Nanobody design against a Bacillaceae N-acetylglutamate synthase

The target is N-acetylglutamate synthase from Bacillaceae, possibly a single domain of it.

Target sequence: MIDYNNRQFVTIRQAKKGEVSSKTYFSYKQEGPILTATYSGGDILKGNMVGMVDENGSIQMTYSHINQDHEIRGGKCTAVPHILPDGRLQLTETWTPSGEESRQEVIAVEEVSEMIYTPQIIFN

Starting nanobody, numbered sequentially along the chain: QVQLVESGGGLVQAGGSLRLSCAASGFPFDIYDMAWFRRAPGKEREFVAAISYDGGSTYYADSVKGRFTISRDHAKNTVSLQMNSLRPEDTAVYYCAASLYMTGGRIPESYVAYWGQGTRVTVSA

Folding the sequences together gives this model.
């Protein structure tokens, strides 16, 4: 089973222009087979995913996000992993908006070479 | 299930031509760079040609430049290699390959995500 915990990804290509673009970053957390992710960048202000990872490392998730036009979008995402020689991951993802299979988008994301720093909010 | 199935190999005399085809299924073909590699008897597999996922760029090994042409058809999910002016040293098993990574005008063998089974090309003197 592939472990996605604390891994970050960036979109490296898209089959057609869509909301998820080359500037969209993803941060994954995993507890057992349960996977969560947050994402933002490009046309996406804030996004969240929750799903399951199987024994082959394949992922099924639901997503929801707010885009730059302040529209709420959601649907399903499936992903298939490829392991690079250096141990980093690539994912080929199929995004299917709720109720609209004809708007299906295919993208590829790749694990970043360096950790993307995200400022933490400190409450005192 | 991912499949890359090569066809079009065979025996041809030097100076002749041959067209290889690779049919792809089971994966989102349109987002992958495609390539041909070859392995001559007793030698390591080497890069031959590549075409970008959007079809905008093509690349060739120096040994085949000007003689071989790579192309792809997104409607049929195929990639082809037209081989002209064939030489005995082109004798090899030719492999179709798919990758999400290309650098320096080629796909490194270690970055190939999917391989075909290969088709044999024999060029007689």
């Amino acid at each position: 089973m592939i472990d996605y915990n604390n891994r970050q990804f960036v979109t490296i290509r898209q089959a057609k222009k869509g909301e998820v673009s080359s500037k969209t970053y993803f941060s994954y957390k995993q507890e057992g087979p349960i996977l969560t992710a947050t994402y933002s960048g490009g046309d996406i202000l804030k996004g969240n995913m929750v799903g399951m990872v199987d024994e082959n490392g394949s992922i099924q998730m639901t997503y929801s996000h707010i885009n730059q036009d302040h529209e709420i979008r959601g649907g399903k995402c499936t992903a298939v992993p490829h392991i690079l020689p250096d141990g980093r991951l690539q994912l080929t993802e199929t995004w299917t908006p709720s109720g609209e299979e004809s708007r299906q988008e295919v993208i590829a994301v790749e694990e970043v070479s360096e950790m993307i720093y995200t400022p933490q909010i400190i409450f005192n | 299930q991912v499949q890359l199935v090569e066809s079009g190999g065979g025996l041809v005399q030097a100076g002749g031509s041959l067209r290889l085809s690779c049919a792809a299924s089971g994966f989102p073909f349109d987002i992958y760079d495609m390539a041909w590699f070859r392995r001559a008897p007793g030698k390591e597999r080497e890069f031959v040609a590549a075409i970008s996922y959007d079809g905008g760029s093509t690349y060739y090994a120096d040994s085949v430049k000007g003689r071989f042409t790579i192309s792809r058809d997104h409607a049929k999910n195929t990639v082809s290699l037209q081989m002209n002016s064939l030489r005995p040293e082109d004798t090899a098993v030719y492999y179709c390959a798919a990758s999400l990574y290309m650098t320096g005008g080629r796909i490194p063998e270690s970055y190939v995500a999917y391989w075909g089974q290969g088709t044999r090309v024999t060029v007689s003197a």

Nothing here has been assayed: all structures and effects on binding are a model's predictions.

The first mutant combines Y53F in CDR2 with L100M in CDR3. In the starting nanobody, which serves as the parent, Y53 rests against target R13, while L100 makes a backbone hydrogen bond to R13 and touches target Q90 and A108. The modelled interface deteriorates, and neither replacement is kept. F53 and M100 preserve these contacts, and M100 also leans on R13, so the contacts do not explain the decline or show which replacement causes it.

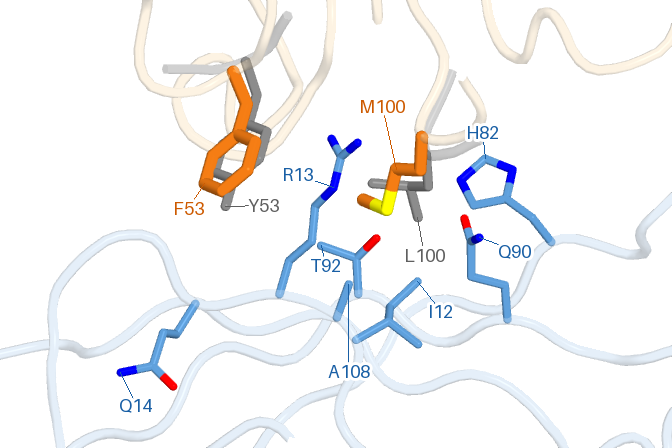
Y53F and L100M near target R13, Q90 and A108, with old side chains in gray, new ones in orange and target residues in blue. Only one of the repeated predictions is pictured each time, with dashes for its possible hydrogen bonds; the text follows the consensus of the predictions, so the two can differ.

Y111D replaces a CDR3 tyrosine that lies against target L84 and P85. The calculation strongly disfavors it. The nanobody can no longer be placed reliably on the target. Leucine and proline offer a nonpolar surface that suits an aromatic ring, and a short, charged aspartate probably covers it poorly.

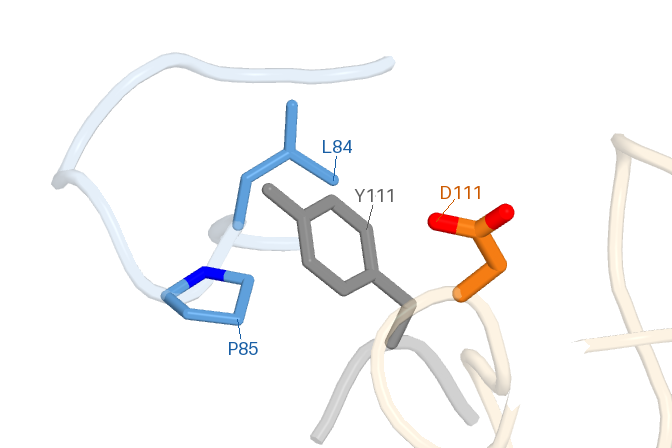
Y111D beside target L84 and P85.

G105S adds a small side chain at a CDR3 position that has no consistent contact with the target. It is predicted to be neutral, and the parent keeps its glycine. S105 finds no lasting partner either, which may be why it matters so little. Binder I31 loses touch with target A108 at no evident cost.

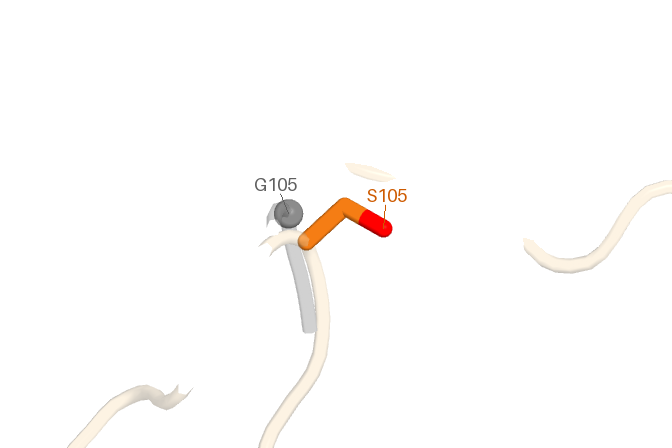
G105S, with no target residue close enough to be drawn.

D33Y changes the CDR1 aspartate that forms a salt bridge with target R13. This replacement is predicted to be highly deleterious. The model reaches no dependable arrangement of the complex. Tyrosine is bulkier and has no negative charge to offer the arginine, which suggests that the ion pair helps anchor the nanobody.

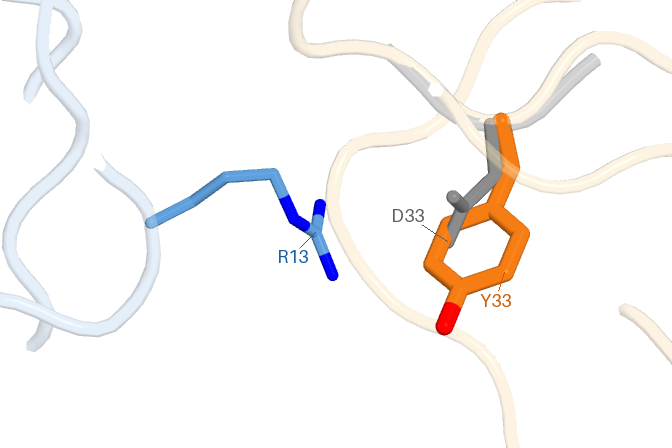
D33Y beside target R13.

Y53G removes the CDR2 ring that sits on target R13. The mutant is disfavored by the calculation. G53 has no persistent contact with the target, and the likely cost is lost cover over the long arginine side chain, perhaps along with a more flexible loop.

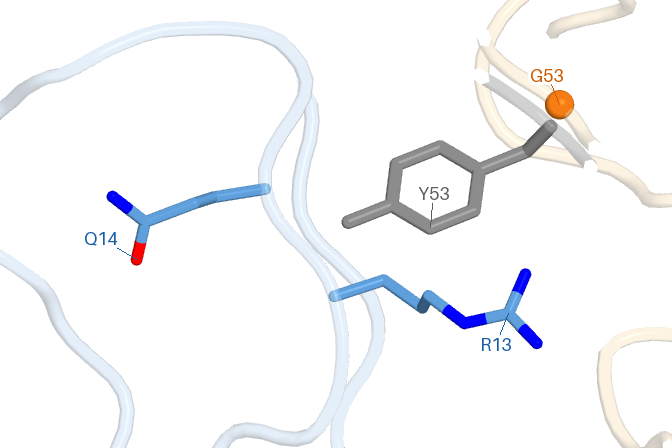
Y53G near target R13 and Q14.

I31W and Y114T are made together. In CDR1, I31 has a backbone hydrogen bond to target R13 and nestles against target V106, I107 and A108, while Y114 in CDR3 touches target H82. The modelled interface deteriorates sharply, and its geometry is too uncertain to assign new contacts. Tryptophan may be too large for the space that isoleucine fills, or threonine too small to cover the histidine, but the two effects cannot be separated.

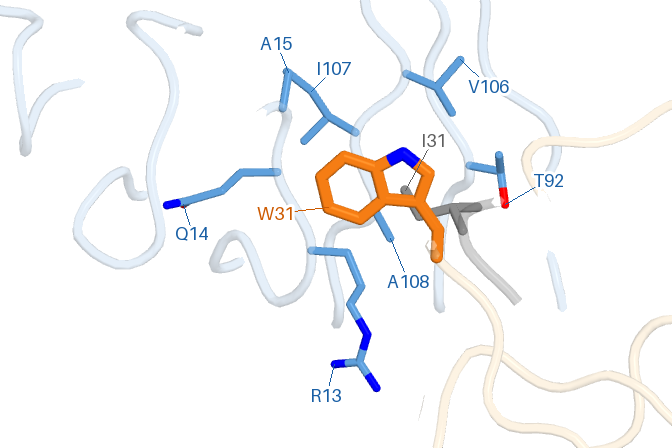
I31W among target R13, V106, I107 and A108.

The next mutant pairs D33Y with Y111M, changing both the salt-bridge partner of target R13 and the ring on target L84 and P85. It is heavily disfavored, and no reliable binding mode emerges. Because D33Y does the same alone, this says little about whether binder position 111 tolerates methionine.

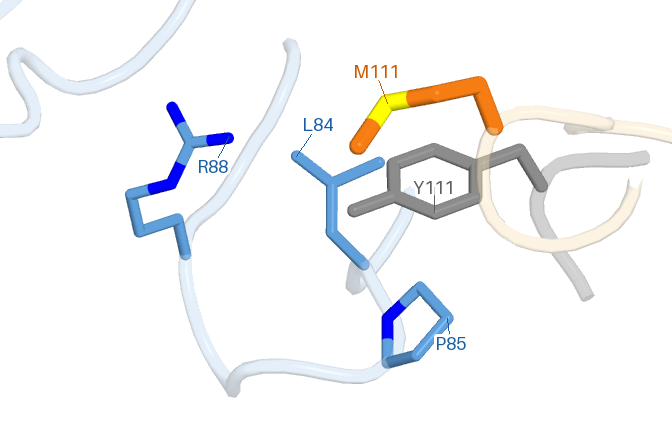
Y111M near target L84, P85 and R88.

Y53W puts a larger aromatic group in place of the tyrosine that touches target R13. The modelled interface improves, and this mutant becomes the parent. W53 stays on R13 and extends to target Q14, and binder L100 now presses against R13 as well. The broad indole probably covers more of these long polar side chains, in keeping with the decline seen when glycine leaves them uncovered.

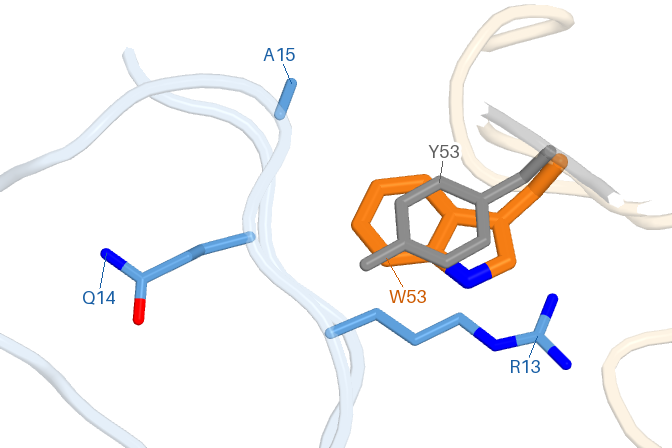
Y53W beside target R13, Q14 and A15.

On the W53 parent, L100Y replaces the leucine that hydrogen-bonds through its backbone to target R13 and fits against R13, Q90 and A108. The predicted effect is strongly deleterious. Y100 gives up those contacts, lying instead on target H82 and hydrogen-bonding to the backbone of target I83. Binder A113 and Y114 both lose H82, and new contacts from binder I31, Y32 and Y101 do not compensate. The ring seems not to fit the leucine's site, and its move appears to disturb the rest of CDR3.

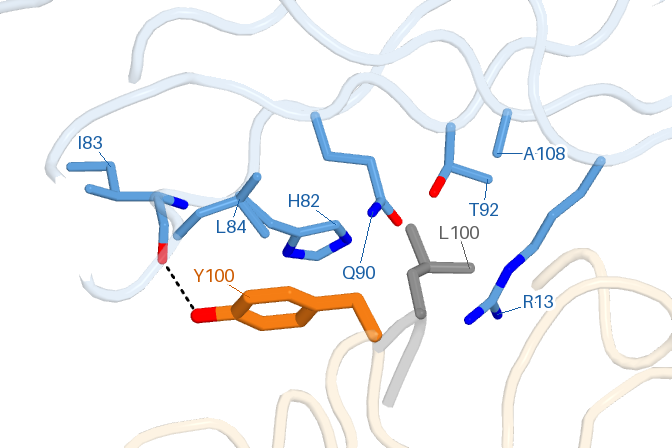
L100Y among target R13, H82, I83, Q90 and A108.

A113Y enlarges a CDR3 alanine that touches target H82. The calculation favors it, so Y113 joins W53 in the parent. The tyrosine keeps the H82 contact and adds a hydrogen bond to target Q90. Elsewhere, binder I31 gains contact with target I107 and binder Y32 with target T92, while binder L100 leaves target A108. Tyrosine plausibly suits this spot because it offers a flat face to the histidine and a hydroxyl to the glutamine amide.

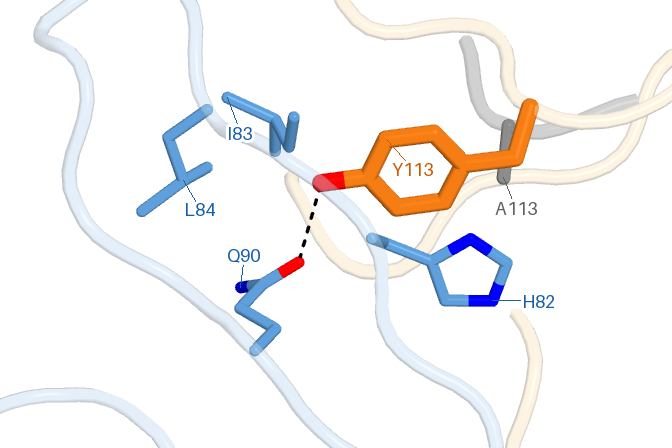
A113Y near target H82 and Q90.

P28S and Y101S introduce serines into CDR1 and CDR3. In the parent, P28 sits against target V106, and Y101 only grazes target R13. The pair is predicted to be beneficial, and both replacements are carried forward. S28 just brushes target T94 and V106, whereas S101 hydrogen-bonds to target Q90. Binder I31 shifts too, gaining target R13 and Q14 as packing partners and losing A108. Trading a little-used ring for a hydrogen bond may help, as may freeing CDR1 from the proline, but neither replacement is tested alone.

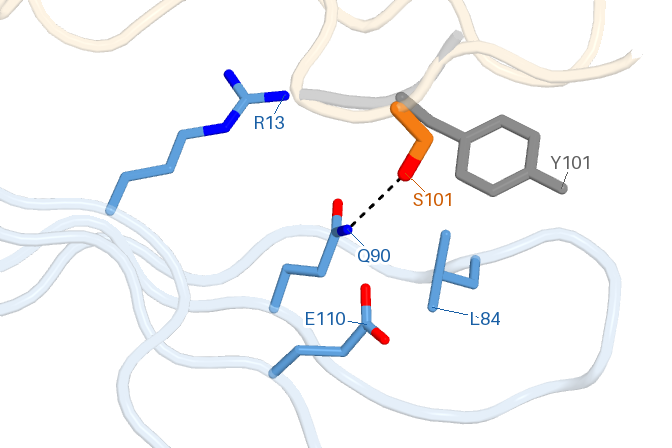
Y101S near target R13, L84, Q90 and E110.

With S28, W53, S101 and Y113 now in the parent, the reversion W53Y is combined with Y111D. W53 covers target R13 and Q14, and Y111 covers target L84 and P85. The modelled interface deteriorates greatly. Y53 reaches only R13, D111 retains just a glancing contact with P85, and binder L100 loses target H82. Both replacements probably contribute, since each new residue has already fared worse than the parent's in a single comparison.

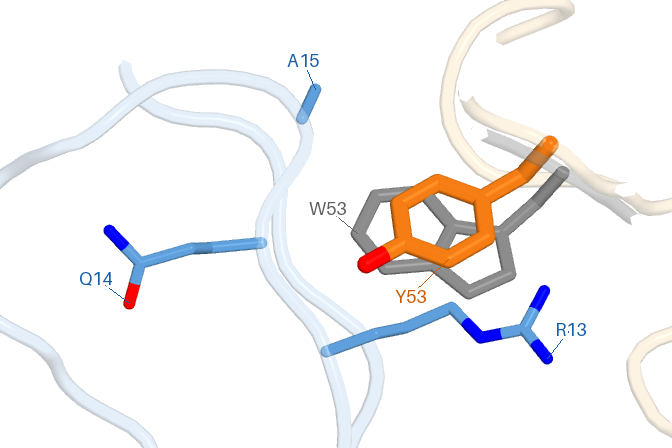
W53Y beside target R13, Q14 and A15.

Y111A and Y113P exchange two CDR3 tyrosines for small residues. Y111 lies on target L84 and P85, and Y113 touches target H82 and hydrogen-bonds to target Q90. The calculation disfavors this mutant by a wide margin. A111 makes a backbone hydrogen bond to H82 and P113 still touches it, but their links to L84, P85 and Q90 are gone. Binder I31 also loses packing against target R13, Q14 and T92. New contacts from binder S99 and L100 apparently cannot make up for the missing rings, and proline may also constrain the loop.

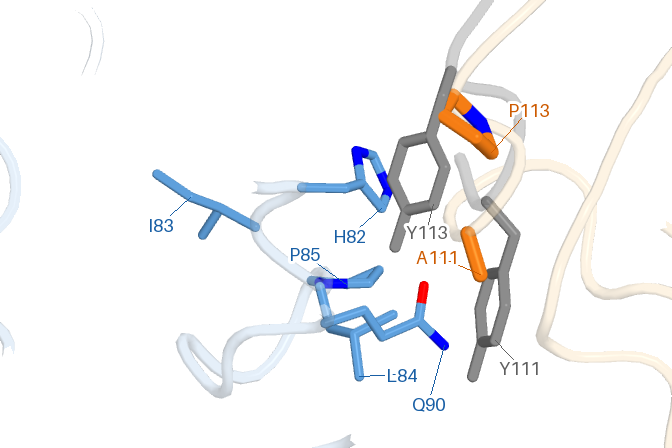
Y111A and Y113P near target H82, L84, P85 and Q90.

L100F alters the leucine that, in the current parent, sits among target H82, Q90 and T92 and keeps its backbone hydrogen bond to target R13. It is predicted to be markedly deleterious. F100 retains the hydrogen bond and touches target R13, H82, Q90 and A108, but not T92, and binder I31 no longer rests against target R13, Q14 or I107. As with tyrosine, a ring here seems to make its own contacts at the expense of other binder residues.

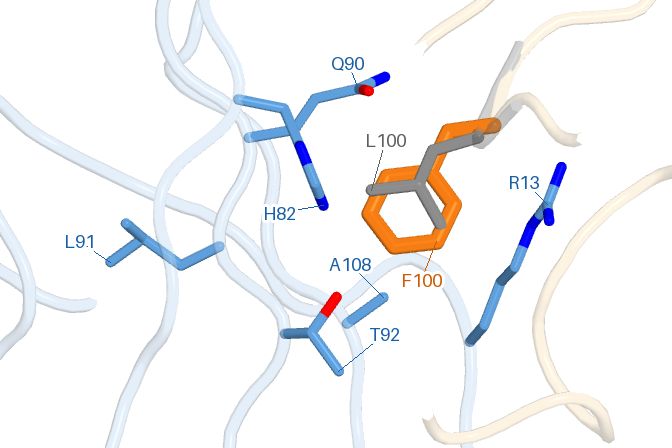
L100F among target R13, H82, Q90, T92 and A108.

S99N is paired with the reversion Y113A. In CDR3, S99 scarcely reaches target R13, while Y113 engages target H82 and Q90. A large deterioration of the modelled interface follows. N99 forms a backbone hydrogen bond to R13, and A113 stays on H82 without the bond to Q90. Binder I31 regains target A108, and binder L100 loses target T92. Given the earlier gain from A113Y, losing the tyrosine is a likely cause, though the effect of N99 alone is unknown.

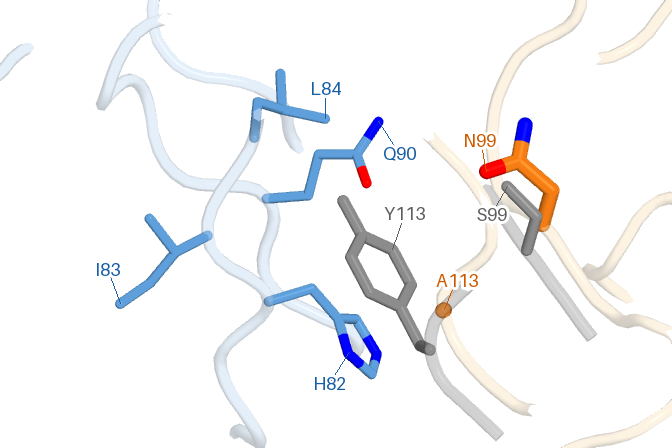
S99N and Y113A, shown with target H82, I83, L84 and Q90.

Y113M puts a flexible, nonpolar side chain in place of the tyrosine that lies on target H82 and hydrogen-bonds to target Q90. It is strongly disfavored, and the parent is unchanged. M113 touches H82 but makes no bond to Q90. Binder S28 and L100 gain contact with target V106 and A108, respectively, while binder I31 loses packing against target R13, T92 and I107. Alanine, proline and methionine all reach H82 from here, so tyrosine's advantage probably lies in its rigid ring and its hydroxyl.

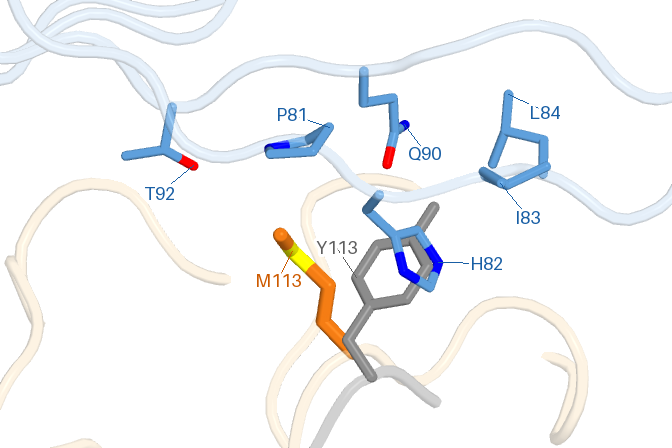
Y113M near target H82, Q90 and T92.

The best design overall carries P28S, Y53W, Y101S and A113Y. The calculation favors it greatly over the starting nanobody, and its interface is predicted with confidence.

Final sequence: QVQLVESGGGLVQAGGSLRLSCAASGFSFDIYDMAWFRRAPGKEREFVAAISWDGGSTYYADSVKGRFTISRDHAKNTVSLQMNSLRPEDTAVYYCAASLSMTGGRIPESYVYYWGQGTRVTVSA

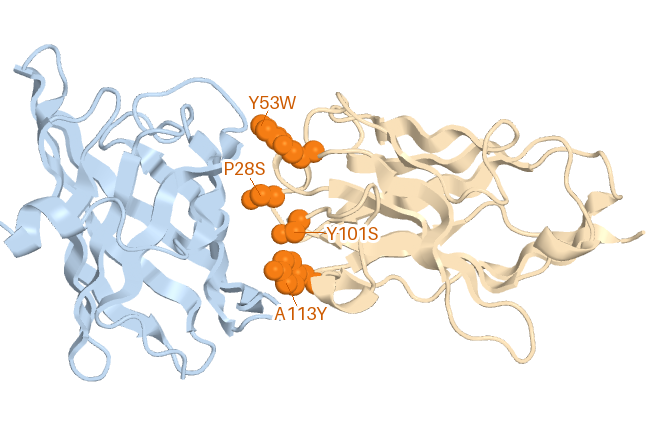
The whole final complex, with the target in pale blue, the binder in pale orange and the side chains that differ from the start as orange spheres.

The predictions favor a binder that surrounds target R13. That means an aspartate at binder position 33 for the salt bridge, a broad aromatic residue at 53, preferably tryptophan, that also covers target Q14, and backbone hydrogen bonds from positions 31 and 100. Branched aliphatic side chains suit those two positions, with I31 lying against target R13 to A15, T92, V106 and I107, and L100 against target H82, Q90 and T92.

Around target H82, the predictions favor tyrosines. Binder Y111 covers target L84 and P85, and binder Y113 spans target H82 and Q90, with the small, polar binder S101 also bonding to Q90. Binder Y32 hydrogen-bonds to target H82 and T92, and binder Y114 touches H82, although neither is tested on its own. The changes to avoid, by the same predictions, are trading the acid at 33 for a bulky neutral residue, stripping the ring from 53, putting a ring at 100, placing aspartate at 111, and giving up the tyrosine at 113.